Nanobody variants against an Actinomycetota RNA methyltransferase

The surface that this nanobody covered on its target, an RNA methyltransferase from Actinomycetota, ran from a short helix through a loop and into a strand, and took in neighbouring strands and loops. Every structure and every effect on binding described here was a computed estimate, and none was measured.

Target sequence: MAYDEDLAHRVRELLSGEQGVEEKPMFGGLAFLVDGNMAVVVSGQGGLMVRVRPEETAKLLSREHVAPMVMRGRQMRGWLRVSSAGLETKRQLRPWVSRGMDYARSLPPKERGYASRRGRRSS

Starting nanobody: QLQLVESGGGLVQAGGSMRLSCAASGFISNYVVGWHRQAPGKQRELVAKINGGTTYYDDSVKGRFTISRDNTKNTVYLQMNSLKVEDTAVYYCAALGWGSLLFREYWGQGTQVTVSS

Residues are numbered sequentially along each chain, not by an antibody scheme. In the starting design, which served as the first lead, CDR2 residues Lys49, Asn51 and Tyr56 lay along the target's stretch from Leu61 to Pro68. Val32 of CDR1 met target Ala67, and framework His36 met target Glu64. CDR3 covered the target's His65 to Ala67, along with its Gln45, Arg81 and Ser83. All mutations were made in the binder.

One would expect the variant combining Tyr56 to Leu with Leu96 to Thr to bind far more weakly than the starting design. Tyr56 had rested against target Ser62, and Leu96, in CDR3, against target His65, Val66 and Ala67. The variant could not be placed reliably on the target, so its new contacts were unknown. Both replacements were smaller and may have left gaps, but their effects could not be separated.

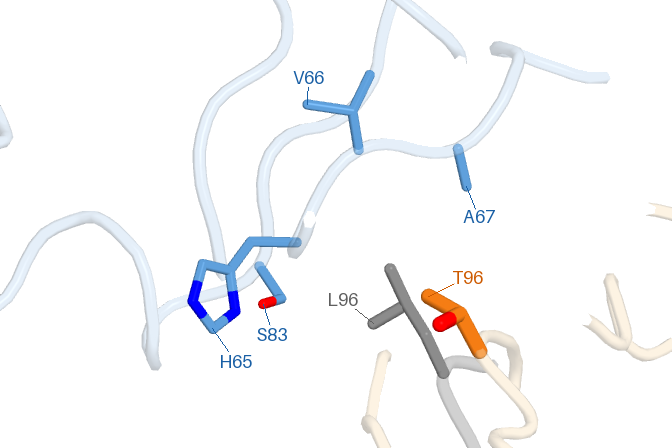
Leu96 to Thr, with the old side chain in gray, the new one in orange, and target His65, Val66, Ala67 and Ser83 in blue. These views use one predicted model apiece and draw its polar contacts as dashes; the text goes by what most predictions agree on, which may be fewer bonds.

By the model's reckoning, Leu96 to His alone made a far weaker binder than the starting design. No dependable bound structure emerged. Leucine had offered a nonpolar surface to target His65, Val66 and Ala67, where the loop entered the strand, and a flat, polar ring probably matched that spot poorly in both shape and chemistry. The starting design remained the current lead.

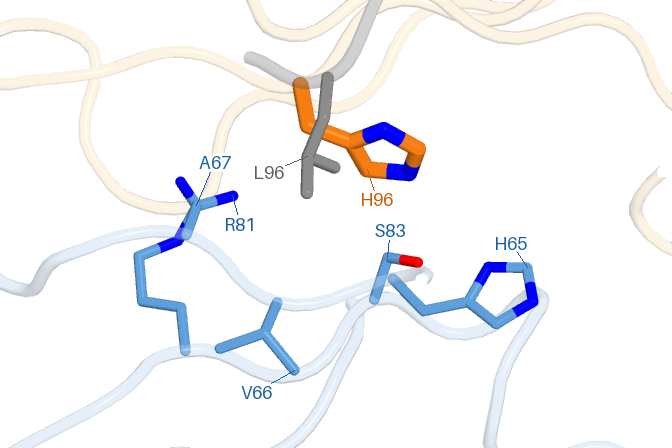
Leu96 to His beside target His65, Val66, Ala67, Arg81 and Ser83.

Versus the current lead, Trp98 to Leu together with Leu102 to Val, both in CDR3, was predicted to bind far better. Trp98 had lain against target Gln45 and Arg81, whereas Leu98 reached target Pro68. Leu102 had leaned on target Gln45, which Val102 only grazed. Elsewhere, binder Ser100 gained a backbone hydrogen bond to target Gln45 and binder Phe103 added contact with target Gly46 and Val82, although binder Val32 left target Ala67. The smaller side chains may have let CDR3 settle more closely, though neither could be credited alone. This variant became the current lead.

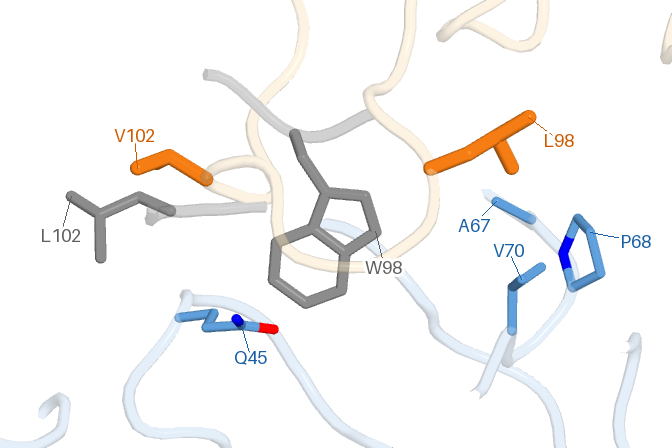
Trp98 to Leu and Leu102 to Val, with target Gln45, Ala67, Pro68 and Val70.

For Lys49 to Leu, in CDR2, the predicted call was a large reduction in binding. The lysine had donated hydrogen bonds to the target backbone at Leu61, Arg63 and Val66, and the variant had no trustworthy placement. Backbone carbonyls exposed near the end of a helix suit a positively charged donor, a role that leucine could not fill. Lys49 was kept.

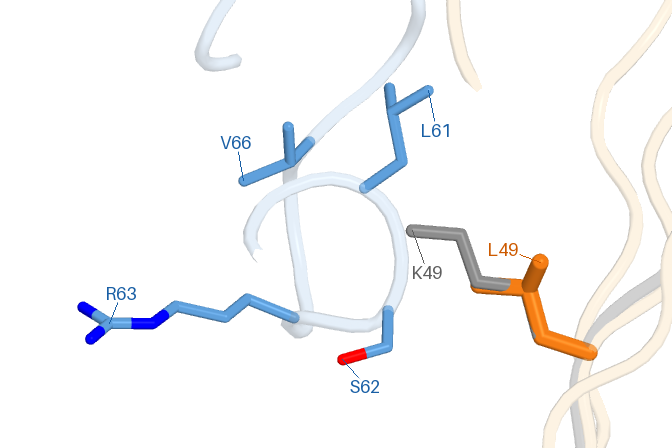
Lys49 to Leu near target Leu61, Ser62, Arg63 and Val66.

One would expect Leu96 to Glu with Leu101 to Ser to bind much more weakly than the current lead. Leu96 had covered target His65, Val66 and Ala67, while Leu101, further along CDR3, had only brushed target Gln45 and Arg81. The new complex was too uncertain to interpret. Burying a carboxylate at position 96 seemed the likelier cost, although the pair did not establish that. Neither mutation was carried forward.

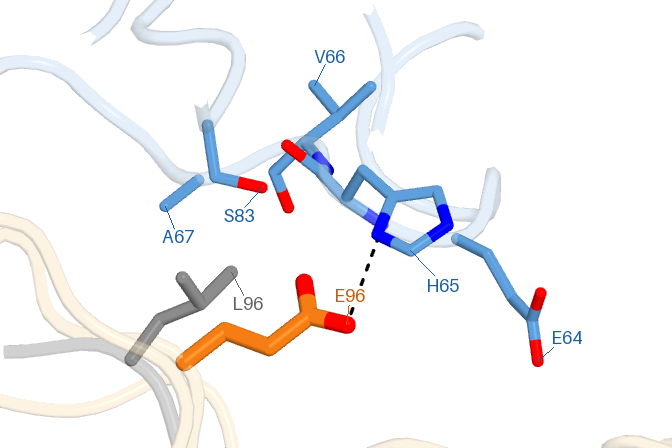
Leu96 to Glu among target Glu64, His65, Val66, Ala67 and Ser83.

As the model judged it, Gly99 to Phe, in CDR3, gave about as good a binder as the current lead. The glycine backbone had hydrogen-bonded to target Arg81, whereas phenylalanine found no lasting partner. Binder Val32 regained target Ala67, and binder Leu98 moved from target Pro68 to Gln45. The hydrogen bonds from binder His36 to target Glu64 and from binder Ser100 to target Gln45 disappeared. The interface apparently adjusted at little net cost, and the lead kept Gly99.

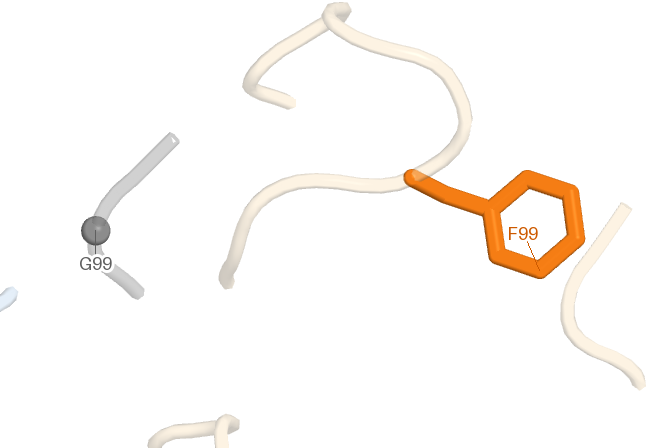
Gly99 to Phe, with no target residue close enough to be drawn.

Against the current lead, Phe103 to Leu plus Glu105 to Ile was computed to bind far worse. In CDR3, Phe103 had made a backbone-to-backbone hydrogen bond with target Gln45 and nestled against target Gly46, Ala67, Arg81, Val82 and Ser83. Glu105 had hydrogen-bonded to target His65 and Ser83. No convincing arrangement was found for the variant. Leucine presumably covered less surface than the ring, and the isoleucine side chain could form no hydrogen bonds, so either might have been responsible. Both were dropped.

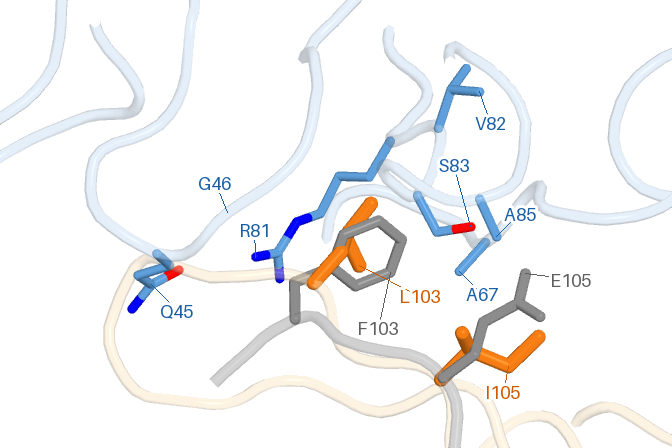
Phe103 to Leu and Glu105 to Ile, with target Gln45, Gly46, Ala67, Arg81, Val82 and Ser83.

Next came Leu96 to Gln with Ser100 to Asn, and the prediction was sharply reduced binding. Leu96 had sat on target His65 to Ala67, and Ser100, also in CDR3, had made a backbone hydrogen bond to target Gln45. What replaced these contacts could not be determined. Glutamine carried no charge, which suggested that polarity at position 96 might be trouble enough, though Asn100 could have contributed. The current lead stood.

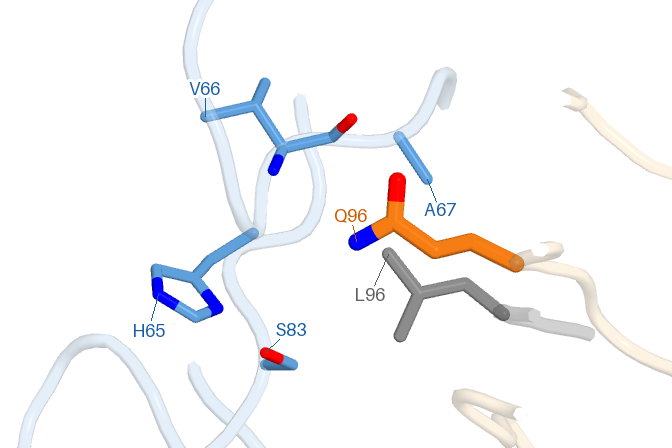
Leu96 to Gln beside target His65, Val66, Ala67 and Ser83.

One would expect Asn51 to Val, in CDR2, to bind the target more tightly than the current lead. Both side chains touched target Pro68, but a compact hydrocarbon plausibly suited the nonpolar proline ring better than an amide did. Binder Val32 also recovered its contact with target Ala67, and binder Tyr56 gained a hydrogen bond to the backbone of target Ala58. Val51 joined Leu98 and Val102 in the current lead.

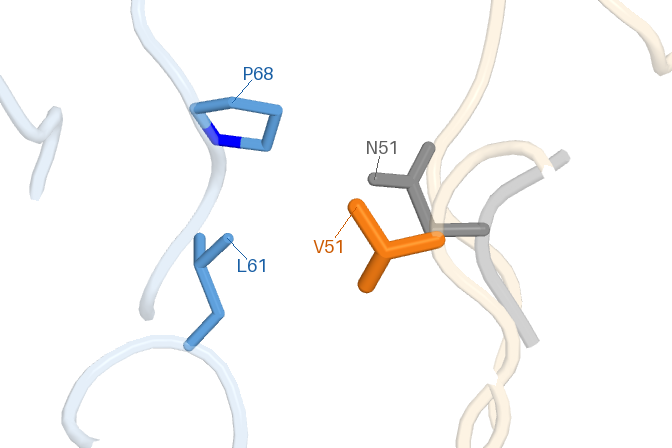
Asn51 to Val with target Leu61 and Pro68.

By the model's reckoning, the Glu105 to Arg variant was a much weaker binder than the current lead. Glutamate had hydrogen-bonded to target His65 and Ser83, and with arginine the binder's position was unresolved. Replacing an acceptor with a longer, positively charged donor probably broke that pairing. Here position 105 mattered even with binder Phe103 intact, and the glutamate stayed.

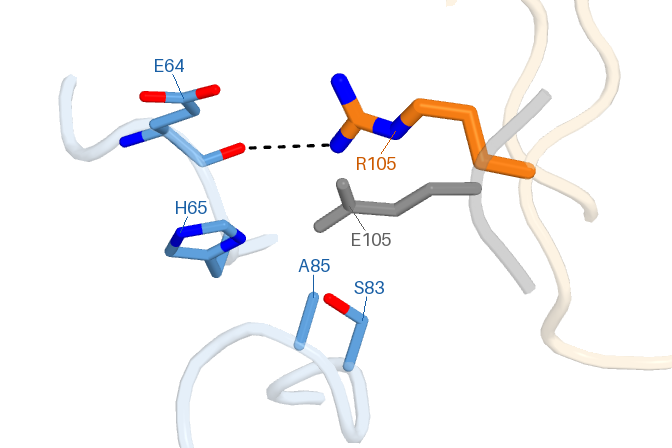
Glu105 to Arg near target Glu64, His65, Ser83 and Ala85.

Versus the current lead, Val51 to Met was predicted to bind far worse. Valine had rested on target Pro68, while methionine lay against target Leu61 instead. Nonpolar character was apparently not sufficient here, and the longer, more flexible chain may have been unable to fit the space beside the proline. Val51 was retained.

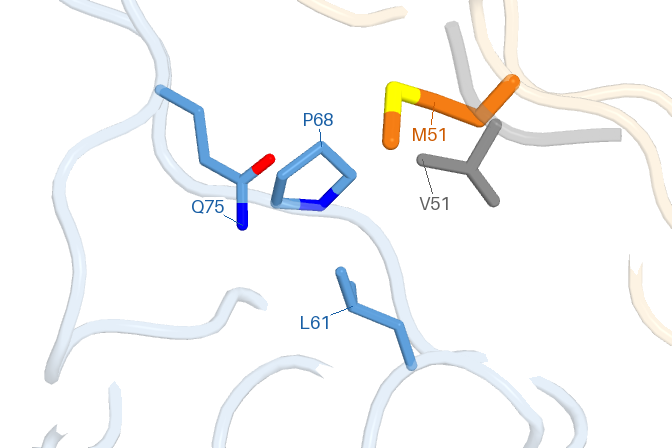
Val51 to Met with target Leu61, Pro68 and Gln75.

For Lys49 to Met combined with Val51 to Trp, the computed verdict was a large loss of binding. The lysine had bonded to the target backbone at Leu61, Arg63 and Val66, and the valine had met target Pro68. The variant yielded no credible complex. Methionine approached lysine's length but lacked its charged donor, and tryptophan may have crowded the proline. Either explanation fitted the earlier single mutations, and the lead was unchanged.

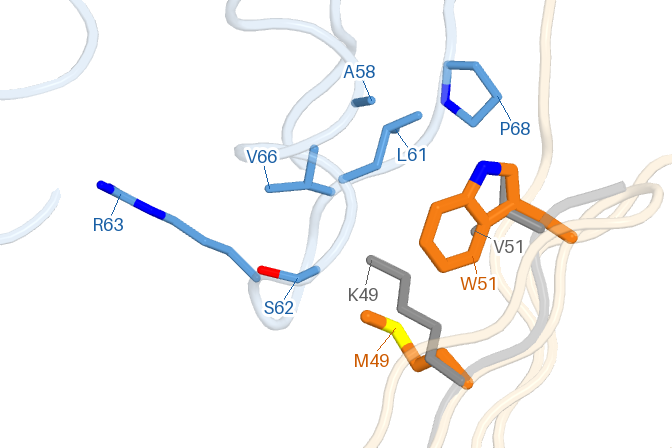
Lys49 to Met and Val51 to Trp, with target Ala58, Leu61, Ser62, Arg63, Val66 and Pro68.

One would expect Gly99 to Asp to bind about as tightly as the current lead. In this lead Gly99 had no persistent contact with the target, and aspartate made none either, although binder Phe103 lost its touch on target Gly46. Since both an aromatic ring and an acid were tolerated, a side chain here probably faced solvent. The mutation was not adopted.

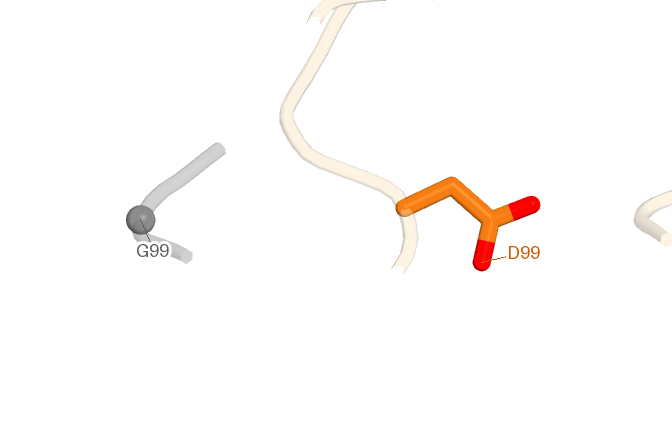
Gly99 to Asp, with no target residue near enough to appear.

In the model's estimate, Tyr56 to Ile made a far weaker binder than the current lead. Isoleucine preserved the contacts with target Leu61 and Ser62 but lost the hydrogen bond to the backbone of target Ala58. The binder's framework Leu46 picked up target Ser62, while its Phe103 lost target Gly46. The target helix therefore seemed to favor tyrosine's broad ring and the reach of its hydroxyl, and Tyr56 stayed.

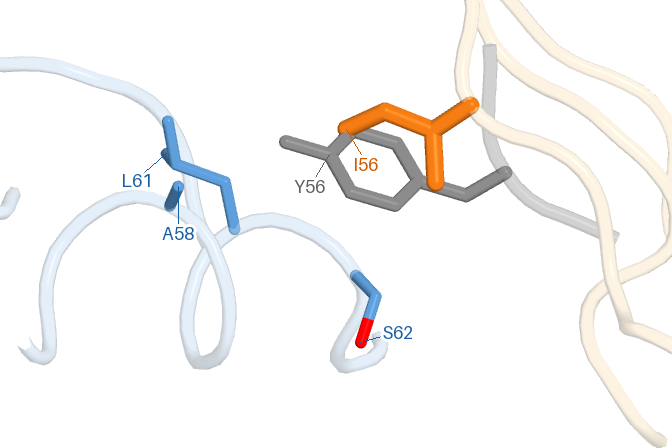
Tyr56 to Ile against target Ala58, Leu61 and Ser62.

Relative to the current lead, Val32 to Met with Leu96 to Trp was predicted to bind far worse. Both original residues had touched target Ala67, with Leu96 also covering target His65 and Val66. The variant's placement was too doubtful to reveal new contacts. Enlarging two side chains that converged on one alanine may have overfilled the space, though neither was tested alone. Both mutations were set aside.

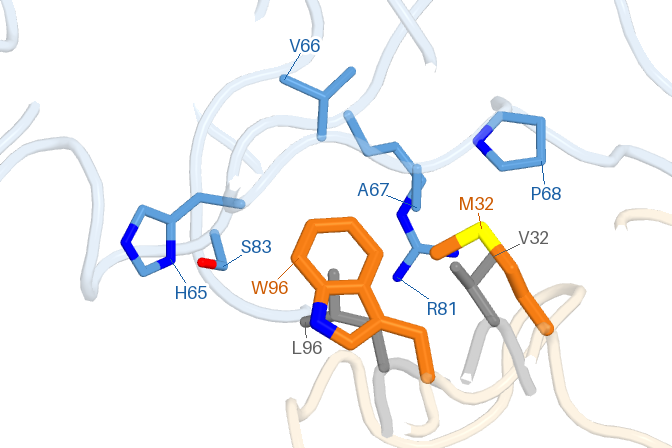
Leu96 to Trp and Val32 to Met, with target His65, Val66, Ala67, Pro68, Arg81 and Ser83.

For Lys49 to Arg with Leu101 to Gly, the predicted call was enhanced binding. Arginine kept the hydrogen bonds to the target backbone at Leu61, Arg63 and Val66 and added contact with target Ser62. Position 101 only skimmed target Gln45, both before and after. The broader guanidinium group may have fitted the carbonyls better, but glycine could also have eased the CDR3 turn, so the gain belonged to the pair. Both were carried forward.

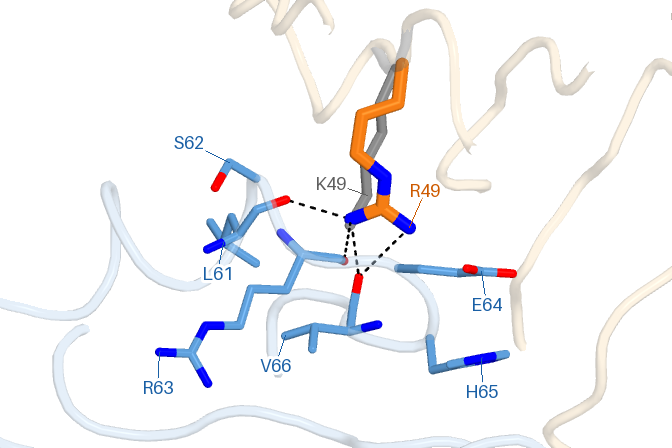
Lys49 to Arg beside the target stretch from Leu61 to Val66.

The best design overall carried Lys49 to Arg, Asn51 to Val, Trp98 to Leu, Leu101 to Gly and Leu102 to Val. It was predicted to bind far better than the start, with a confidently modelled interface.

Final nanobody: QLQLVESGGGLVQAGGSMRLSCAASGFISNYVVGWHRQAPGKQRELVARIVGGTTYYDDSVKGRFTISRDNTKNTVYLQMNSLKVEDTAVYYCAALGLGSGVFREYWGQGTQVTVSS

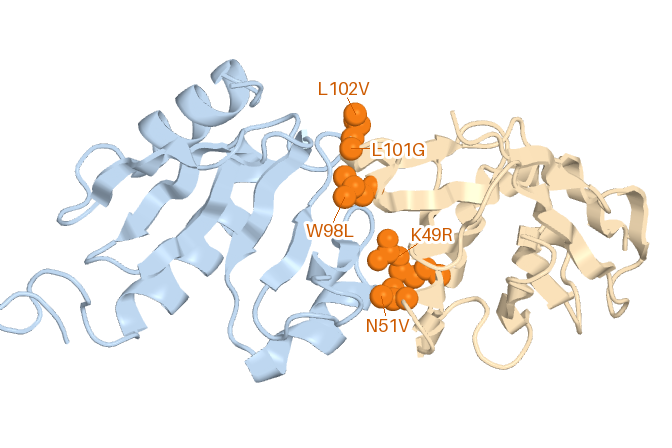
The whole final complex, with the target in pale blue, the binder in pale orange and the side chains that differ from the start as orange spheres.

Taken together, the predictions favored a binder that held this surface mainly through CDR2 and CDR3. In CDR2 they favored a long, positively charged donor at position 49 for the target backbone at Leu61, Arg63 and Val66, a compact valine at 51 against target Pro68, and tyrosine at 56 along the helix. In CDR3 they favored leucine at 96 over target His65 to Ala67, and glutamate at 105 for target His65 and Ser83. Binder Phe103 spanned the target's strands, although it was never changed alone, and binder Val32 and His36 added contacts with target Ala67 and Glu64, respectively.

The middle of CDR3 allowed more freedom: smaller side chains at 98 and 102 were favored as a pair, and position 99 tolerated bulk or charge without benefit. The predictions argued against nonpolar replacements at 49, long or bulky ones at 51, aliphatic ones at 56 and a reversed charge at 105. They also disfavored every variant that put a polar, charged or bulky aromatic residue in place of binder Leu96.